# Reading a minibinder interface with shikimate kinase

Target, shikimate kinase from Gammaproteobacteria: MVKTHIFLVGPMGAGKSSVGKSLAKTLKRPFLDLDSEIERRTGADIQWIFDMDGEDGFRDRESKIFSQIIEEKKCAVIATGGGLVLKKENRKLLASSGIVIYLFASKEQLIQRTKRDKKRPLLQVEDRAKVISEILDQRDPLYREVADIVFKSGSGHLSKTVKKLADKLEGDQNLAKVCKKNNQ

Starting design, a 92-residue minibinder: MTEAEKKRYVRAVREAREAFLEAGEAYVRGKGLEPRLTRRFERAARRHHRALMAMLDAVGDSDPTLRAGVLDALLPLMLEVVEFQEAAERAR

The predicted pose of the binder on its target:
């Protein structure tokens, strides 16, 4: 598999779609949201419904469609689902198929995003913190395992943040080889 | 967790999610300004959250793959609630 893609990994709420779209525009590459592609190809809500019912589960379908997309597309910026890294085969595909950017968001940042209820919270605060903590405790090591770049999300102007990331991708000799003819 | 218990929890979560999405869309159409639609949205959000939390508690550590799937539904719900609220404000 030739390294042609740029992947964004990280938990939901870290800004993968917004950063990914802006980065793709800056780098003049197509943008693709993996979860949206899975929903489009399967016709179903991909977040949990099929996974809860089946032996093949969402993770197996996610892996199959992820592999297909890597083969079908070239030089794309791909925002991935937060759970993609749970399967080792997906971690291997990420590493072999492109440059992986972990959009880091701390537990506190993710909790704050889910607390944007300015009038009254609809969901219990303790449940939110518990869920976010468990997701990050489980997955942060896996995001870091696959990451070529760990990038802190969410603190500044989106355009300036994306420009710094694009400059890093183009200025690093090893990273600048992504999606060049003699690198494929 | 037995297959029968799993199917029961999944059905409850699916039904609650359908109701939540419908109520959220109606809430946005009402621009967050219709008290009856707001109450319906809030009730549906709480029911969907409770159905997922009940399943999370029931699965415990017995099935790590299923537990991960339930967690993957819980975080999006929390963010979707905020997104519906922001969309309703933007519609004004």
């Amino acid at each position: 598999m030739v390294k042609t893609h740029i992947f964004l990994v990280g938990p939901m709420g870290a800004g993968k779609s917004s950063v990914g779209k802006s980065l793709a525009k800056t780098l003049k590459r197509p943008f693709l949201d993996l979860d949206s592609e899975i929903e489009r190809r399967t016709g179903a809500d991909i977040q949990w419904i099929f996974d809860m019912d089946g032996e093949d589960g969402f993770r197996d379908r996610e892996s199959k469609i992820f592999s297909q997309i890597i083969e079908e597309k070239k030089c794309a910026v791909i925002a991935t689902g937060g759970g993609l890294v749970l399967k080792k085969e997906n971690r291997k595909l990420l590493a072999s198929s492109g440059i992986v950017i972990y959009l880091f968001a701390s537990k506190e940042q993710l909790i704050q995003r889910t607390k944007r209820d300015k009038k009254r919270p609809l969901l219990q605060v303790e449940d939110r913190a518990k869920v976010i903590s468990e997701i990050l405790d489980q997955r942060d090591p896996l995001y870091r395992e696959v990451a070529d770049i760990v990038f802190k999300s969410g603190s500044g102007h989106l355009s300036k943040t994306v420009k710094k990331l694009a400059d890093k991708l183009e200025g690093d000799q090893n990273l600048a080889k992504v999606c060049k003819k003699n690198n494929q | 967790m037995t297959e029968a218990e799993k199917k029961r929890y999944v059905r409850a979560v699916r039904e609650a999610r359908e109701a939540f999405l419908e109520a959220g869309e109606a809430y946005v159409r009402g621009k967050g300004l219709e008290p009856r639609l707001t109450r319906r949205f809030e009730r549906a959000a709480r029911r969907h959250h409770r159905a997922l939390m009940a399943m999370l508690d029931a699965v415990g550590d017995s099935d790590p793959t299923l537990r991960a799937g339930v967690l993957d539904a819980l975080l999006p719900l929390m963010l979707e609630v905020v997104e519906f609220q922001e969309a309703a404000e933007r519609a004004r």

The site combines target helices with loops around Met12 and from Lys115 to Leu123. The binder's helix 3 supplies most of the contacts, assisted by helices 1 and 2. All structures and outcomes here are computed predictions about the interface, not measurements.

Each mutant is compared with the template, the best design so far, and its substitution is carried forward only where stated.

## Helix 3 and the neighboring helix 2

Binder Met78, in helix 3, lies against target Thr114, Leu123, Arg128 and Val131. What does Met78→Glu do?

It is predicted to weaken binding. Glutamate forms a salt bridge with Arg128 and still touches Leu123, but loses Thr114 and Val131. The ion pair probably cannot repay the cost of placing a charge in partly nonpolar surroundings.

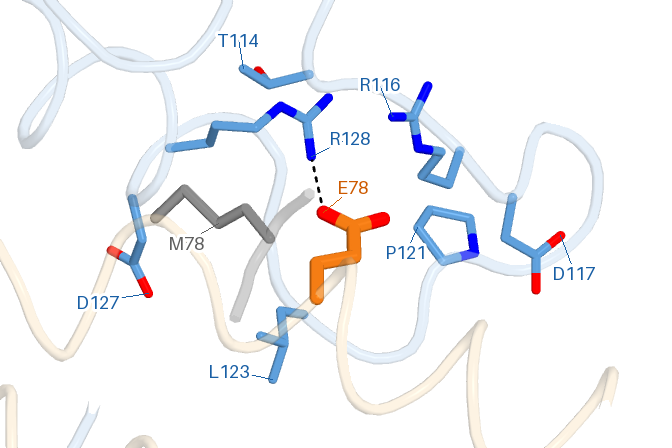
Met78→Glu, with the old side chain gray, the new one orange, and target residues including Thr114, Leu123 and Arg128 blue. The close-ups each come from a single predicted structure, whose polar contacts are dashed; a bond that most other predictions lack is treated as absent in the text.

A turn away, binder Leu75 touches target Met12, Ile132 and Ile135. How does Leu75→Val fare?

This substitution is expected to hurt. Valine keeps only Met12, apparently being too short to reach the isoleucines.

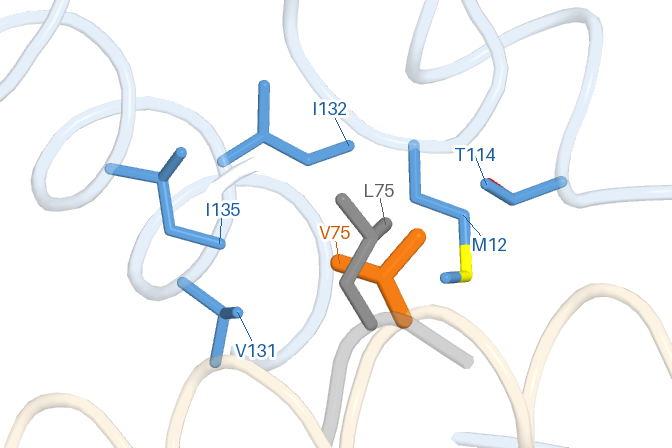
Leu75→Val beside target Met12, Ile132 and Ile135.

Binder Ala68, in helix 3, grazes target Leu86, Gln138 and Arg139. What follows from Ala68→Ser?

Predicted binding stays about the same. Serine hydrogen-bonds to Arg139, perhaps merely replacing a bond to water.

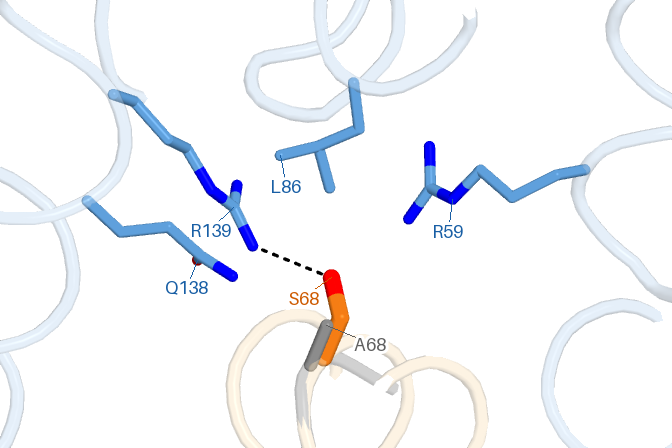
Ala68→Ser near target Leu86, Gln138 and Arg139.

In helix 2, binder Glu42 rests against target Leu122. What is the effect of Glu42→Phe?

It is predicted to impair binding. The ring touches target Arg120 as well as Leu122, but binder Phe41 loses Leu122 and binder Val82 loses target Thr114. The added bulk may disturb existing packing.

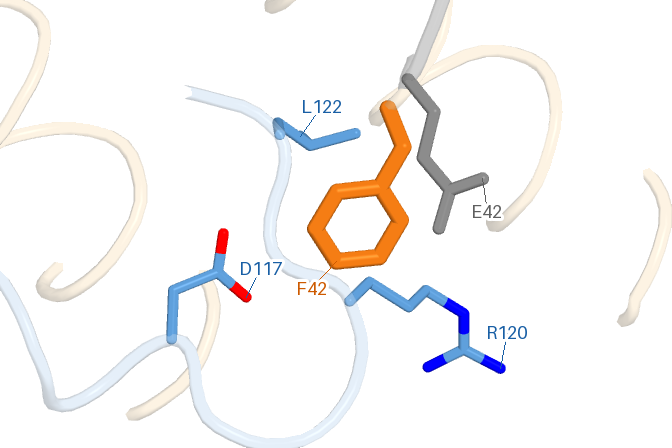
Glu42→Phe with target Asp117, Arg120 and Leu122.

Binder Asp72, in helix 3, forms salt bridges with target Arg59 and Arg139. What happens with Asp72→His?

Binding is predicted to weaken greatly. Histidine contacts target Ile135 and hydrogen-bonds to Gln138 and Arg139, but both salt bridges disappear. The binder shifts, and its His49 and Met53 lose target Asp127. This suggests that the negative charge helps position the whole binder.

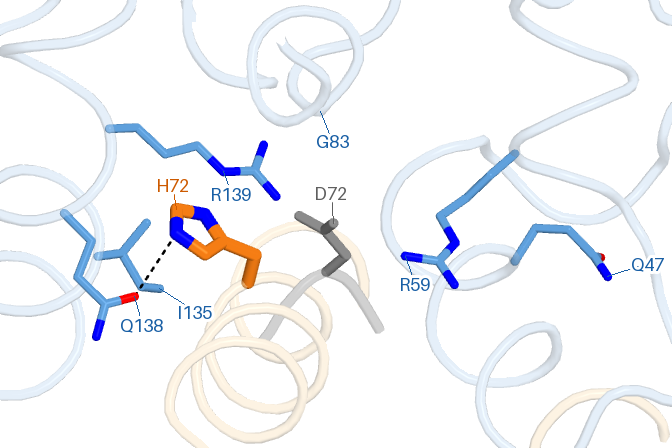
Asp72→His among target Arg59, Ile135, Gln138 and Arg139.

On the same helix, binder Arg67 makes a salt bridge with target Glu134. How does Arg67→Gln compare?

The change is expected to hurt. Glutamine only brushes target Glu134 and Gln138, so the missing charge pair is the likely cause.

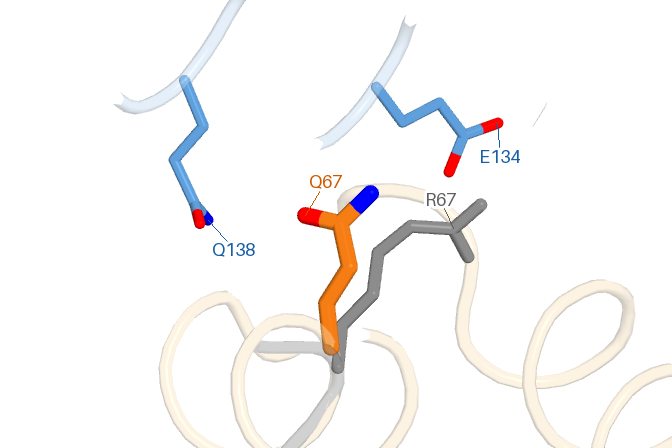
Arg67→Gln opposite target Glu134 and Gln138.

The template still has Met78 against target Thr114, Leu123, Arg128 and Val131. What does Met78→Tyr do?

It is predicted to improve binding, and this mutant becomes the template. Tyrosine keeps the same partners, while binder Arg46 and Leu77 gain contact with target Leu122 and Leu123, respectively. Although some contacts elsewhere are lost, a large uncharged ring plausibly fills this space better than methionine or glutamate.

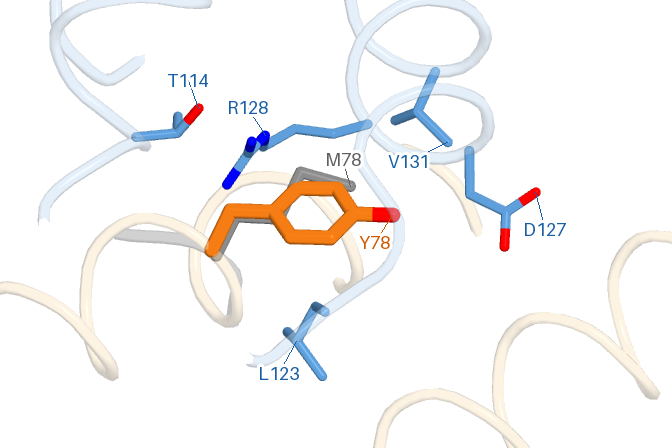
Met78→Tyr amid target Thr114, Leu123, Arg128 and Val131.

## The flanking helices 1 and 2

Binder Val10, in helix 1, touches target Phe50. What comes of Val10→Leu?

Little change in binding is expected. Leucine meets target Ile49 instead, seemingly trading one hydrophobic contact for another.

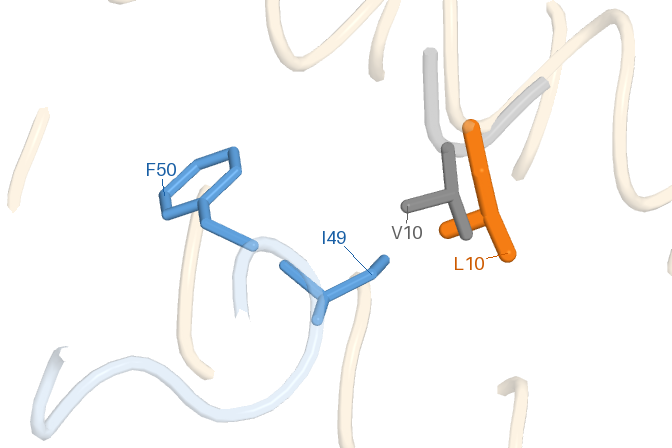
Val10→Leu beside target Ile49 and Phe50.

A turn along, binder Arg14 lies just within reach of target Phe50. How does Arg14→Ile fare?

The predicted effect is about neutral. Isoleucine contacts target Met52, but binder Leu75 loses target Ile132, and such changes may cancel.

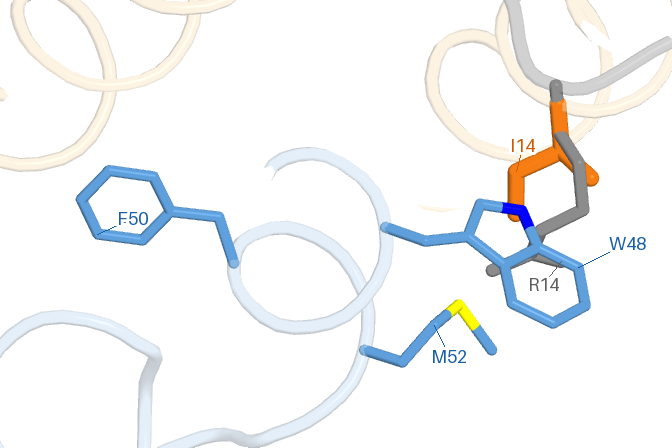
Arg14→Ile near target Trp48, Phe50 and Met52.

Binder Arg46, in helix 2, leans on target Leu122. What does Arg46→Val change?

It is expected to make little difference. Valine scarcely reaches target Leu122 and Leu123, which suggests that the arginine's contact contributes little.

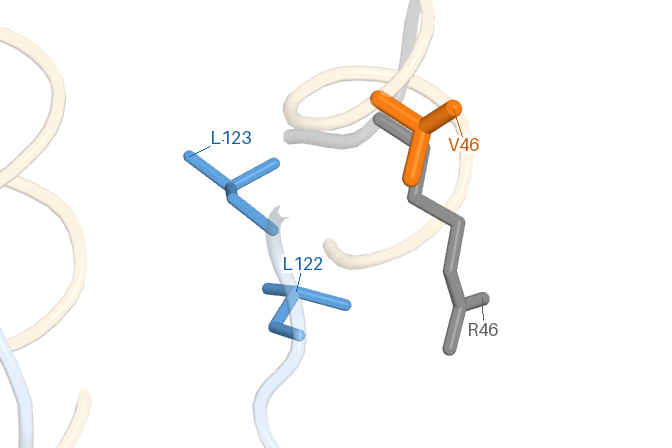
Arg46→Val with target Leu122 and Leu123.

## The end and middle of helix 3

Binder Gln85 lies against target Arg116 and shares a backbone hydrogen bond with it. What follows from Gln85→Glu?

This substitution is predicted to strengthen binding and joins Tyr78 in the template. Glutamate stays against Arg116 and forms salt bridges with it and target Lys119, while binder Glu42 also pairs with Arg116. A negative charge of similar size probably suits this basic loop.

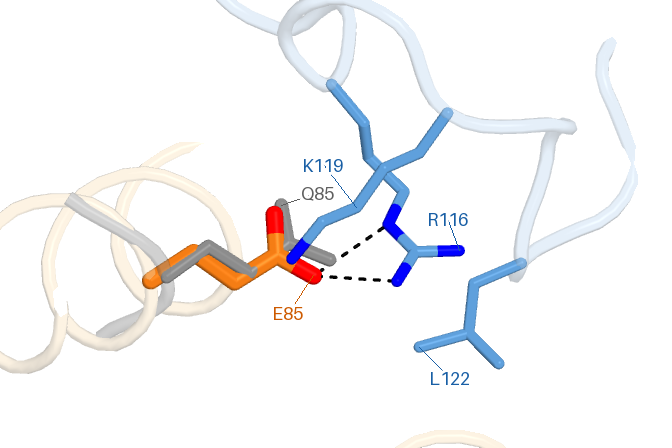
Gln85→Glu beside target Arg116, Lys119 and Leu122.

Binder Asp72 still pairs with target Arg59 and Arg139. What is the effect of Asp72→Tyr?

It is predicted to impair binding severely. Tyrosine hydrogen-bonds to the backbone of target Met12 and touches Gly82, Ile135 and Arg139. As with histidine, the salt bridges vanish and the binder shifts, losing target Asp127. Neither ring seems able to stand in for the small, charged aspartate.

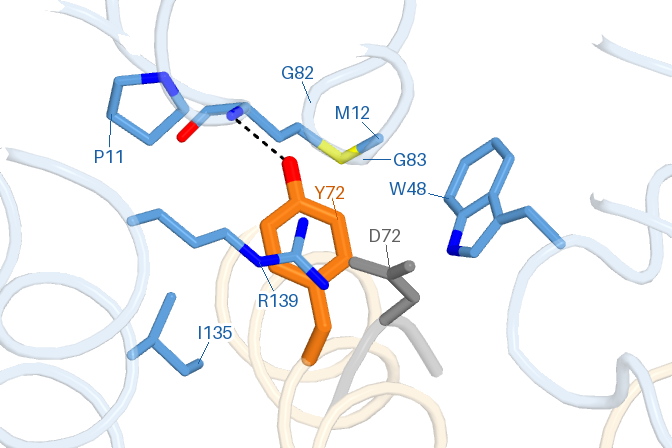
Asp72→Tyr among target Met12, Gly82, Ile135 and Arg139.

Binder Leu77 sits against target Leu123. How does Leu77→Trp compare?

It is expected to hurt greatly. Tryptophan still touches Leu123, and binder Glu85 loses its salt bridge to target Lys119. These contacts do not explain so large an effect, though the bulky ring may be hard to accommodate.

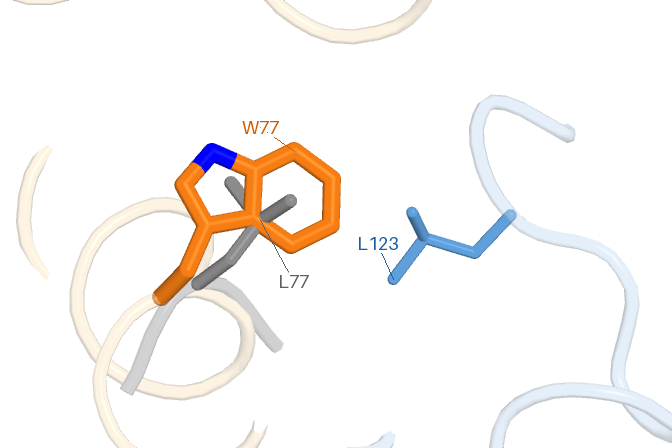
Leu77→Trp next to target Leu123.

## Around target Asp45 to Phe50, Leu122 and Met12

Binder Arg17, in helix 1, forms a salt bridge with target Asp45. What happens with Arg17→Ser?

Predicted binding is essentially unchanged. Serine gives up the bridge and touches target Ile46, so this charge pair appears dispensable.

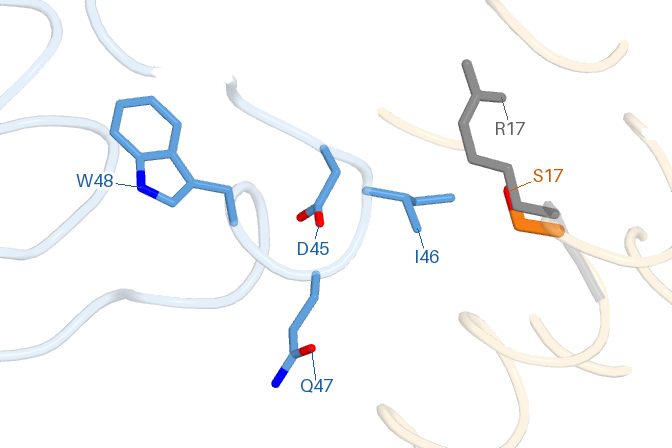
Arg17→Ser near target Asp45, Ile46 and Gln47.

Binder Ala45, in helix 2, makes only glancing contact with target Leu122 and Leu123. What does Ala45→Thr do?

It is expected neither to help nor to hurt. Threonine settles against both leucines, but binder Leu77 loses Leu123 and binder Glu85 loses target Lys119, possibly offsetting the gain.

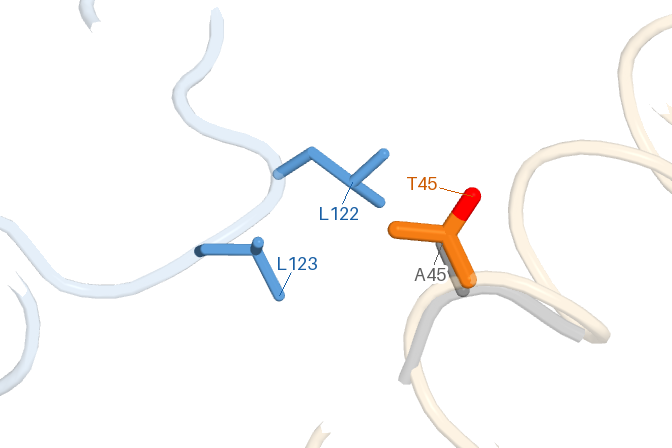
Ala45→Thr beside target Leu122 and Leu123.

Binder Val13, in helix 1, has no consistent partner on the target. How does Val13→Ile fare?

Binding is predicted to stay level. Isoleucine reaches target Phe50, a gain perhaps balanced by loss of the bridge from binder Glu85 to target Lys119.

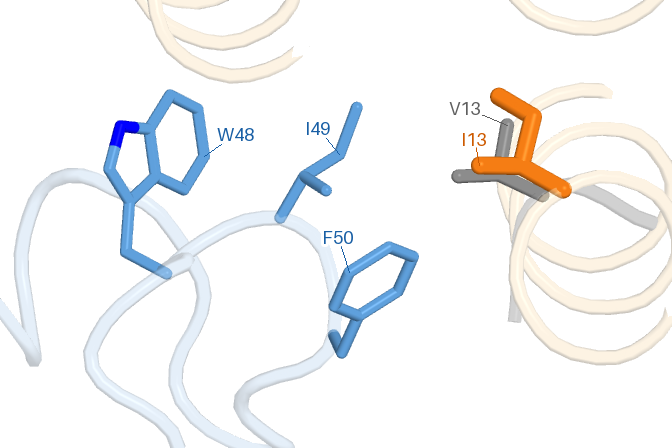
Val13→Ile with target Trp48, Ile49 and Phe50.

Binder Pro76, within helix 3, touches target Met12. What comes of Pro76→Arg?

It is expected to help, and it is carried forward. Arginine keeps Met12 and extends to target Gln47, while binder Glu85 exchanges its bridge to target Lys119 for contact with Lys118. The longer reach may be responsible, as may the removal of a proline, which interrupts helical hydrogen bonding.

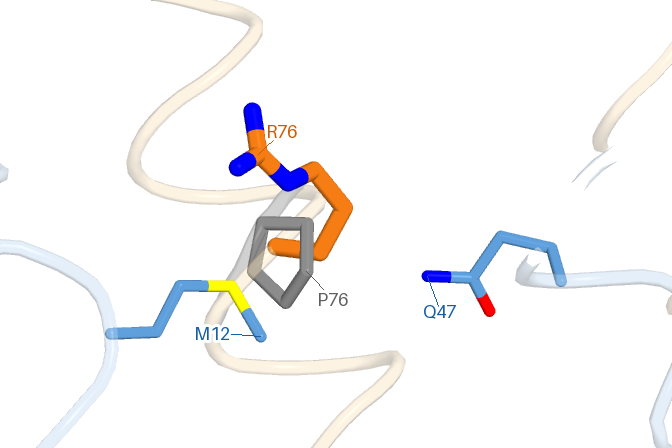
Pro76→Arg beside target Met12 and Gln47.

## The whole interface

The best design combines Met78→Tyr, Gln85→Glu and Pro76→Arg, and is predicted to bind far better than the starting design.

Its sequence: MTEAEKKRYVRAVREAREAFLEAGEAYVRGKGLEPRLTRRFERAARRHHRALMAMLDAVGDSDPTLRAGVLDALLRLYLEVVEFEEAAERAR

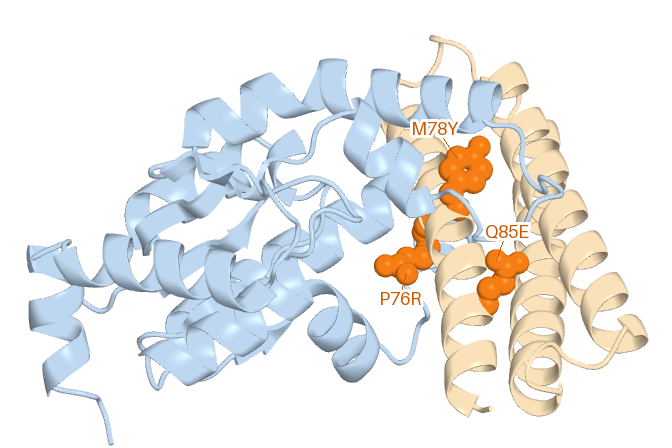
The final complex, with the target pale blue, the binder pale orange and the substituted side chains as orange spheres.

The predictions favor an interface carried by binder helix 3, with a largely nonpolar center. Leu75 has the length to reach target Ile132 and Ile135, Tyr78 sets a ring against target Leu123 and Val131, and position 77 prefers leucine to tryptophan. At position 76, arginine is favored over proline.

Complementary charges surround this center: binder Asp72 for target Arg59 and Arg139, binder Arg67 for target Glu134, and binder Glu85 for target Arg116. Binder positions 10, 13, 14, 17, 45, 46 and 68 tolerate the substitutions tried, without predicted gain.

The predictions argue most strongly against replacing binder Asp72 with a ring or placing tryptophan at 77. They also disfavor a negative charge at 78, a shorter side chain at 75, loss of the positive charge at 67, and phenylalanine at 42.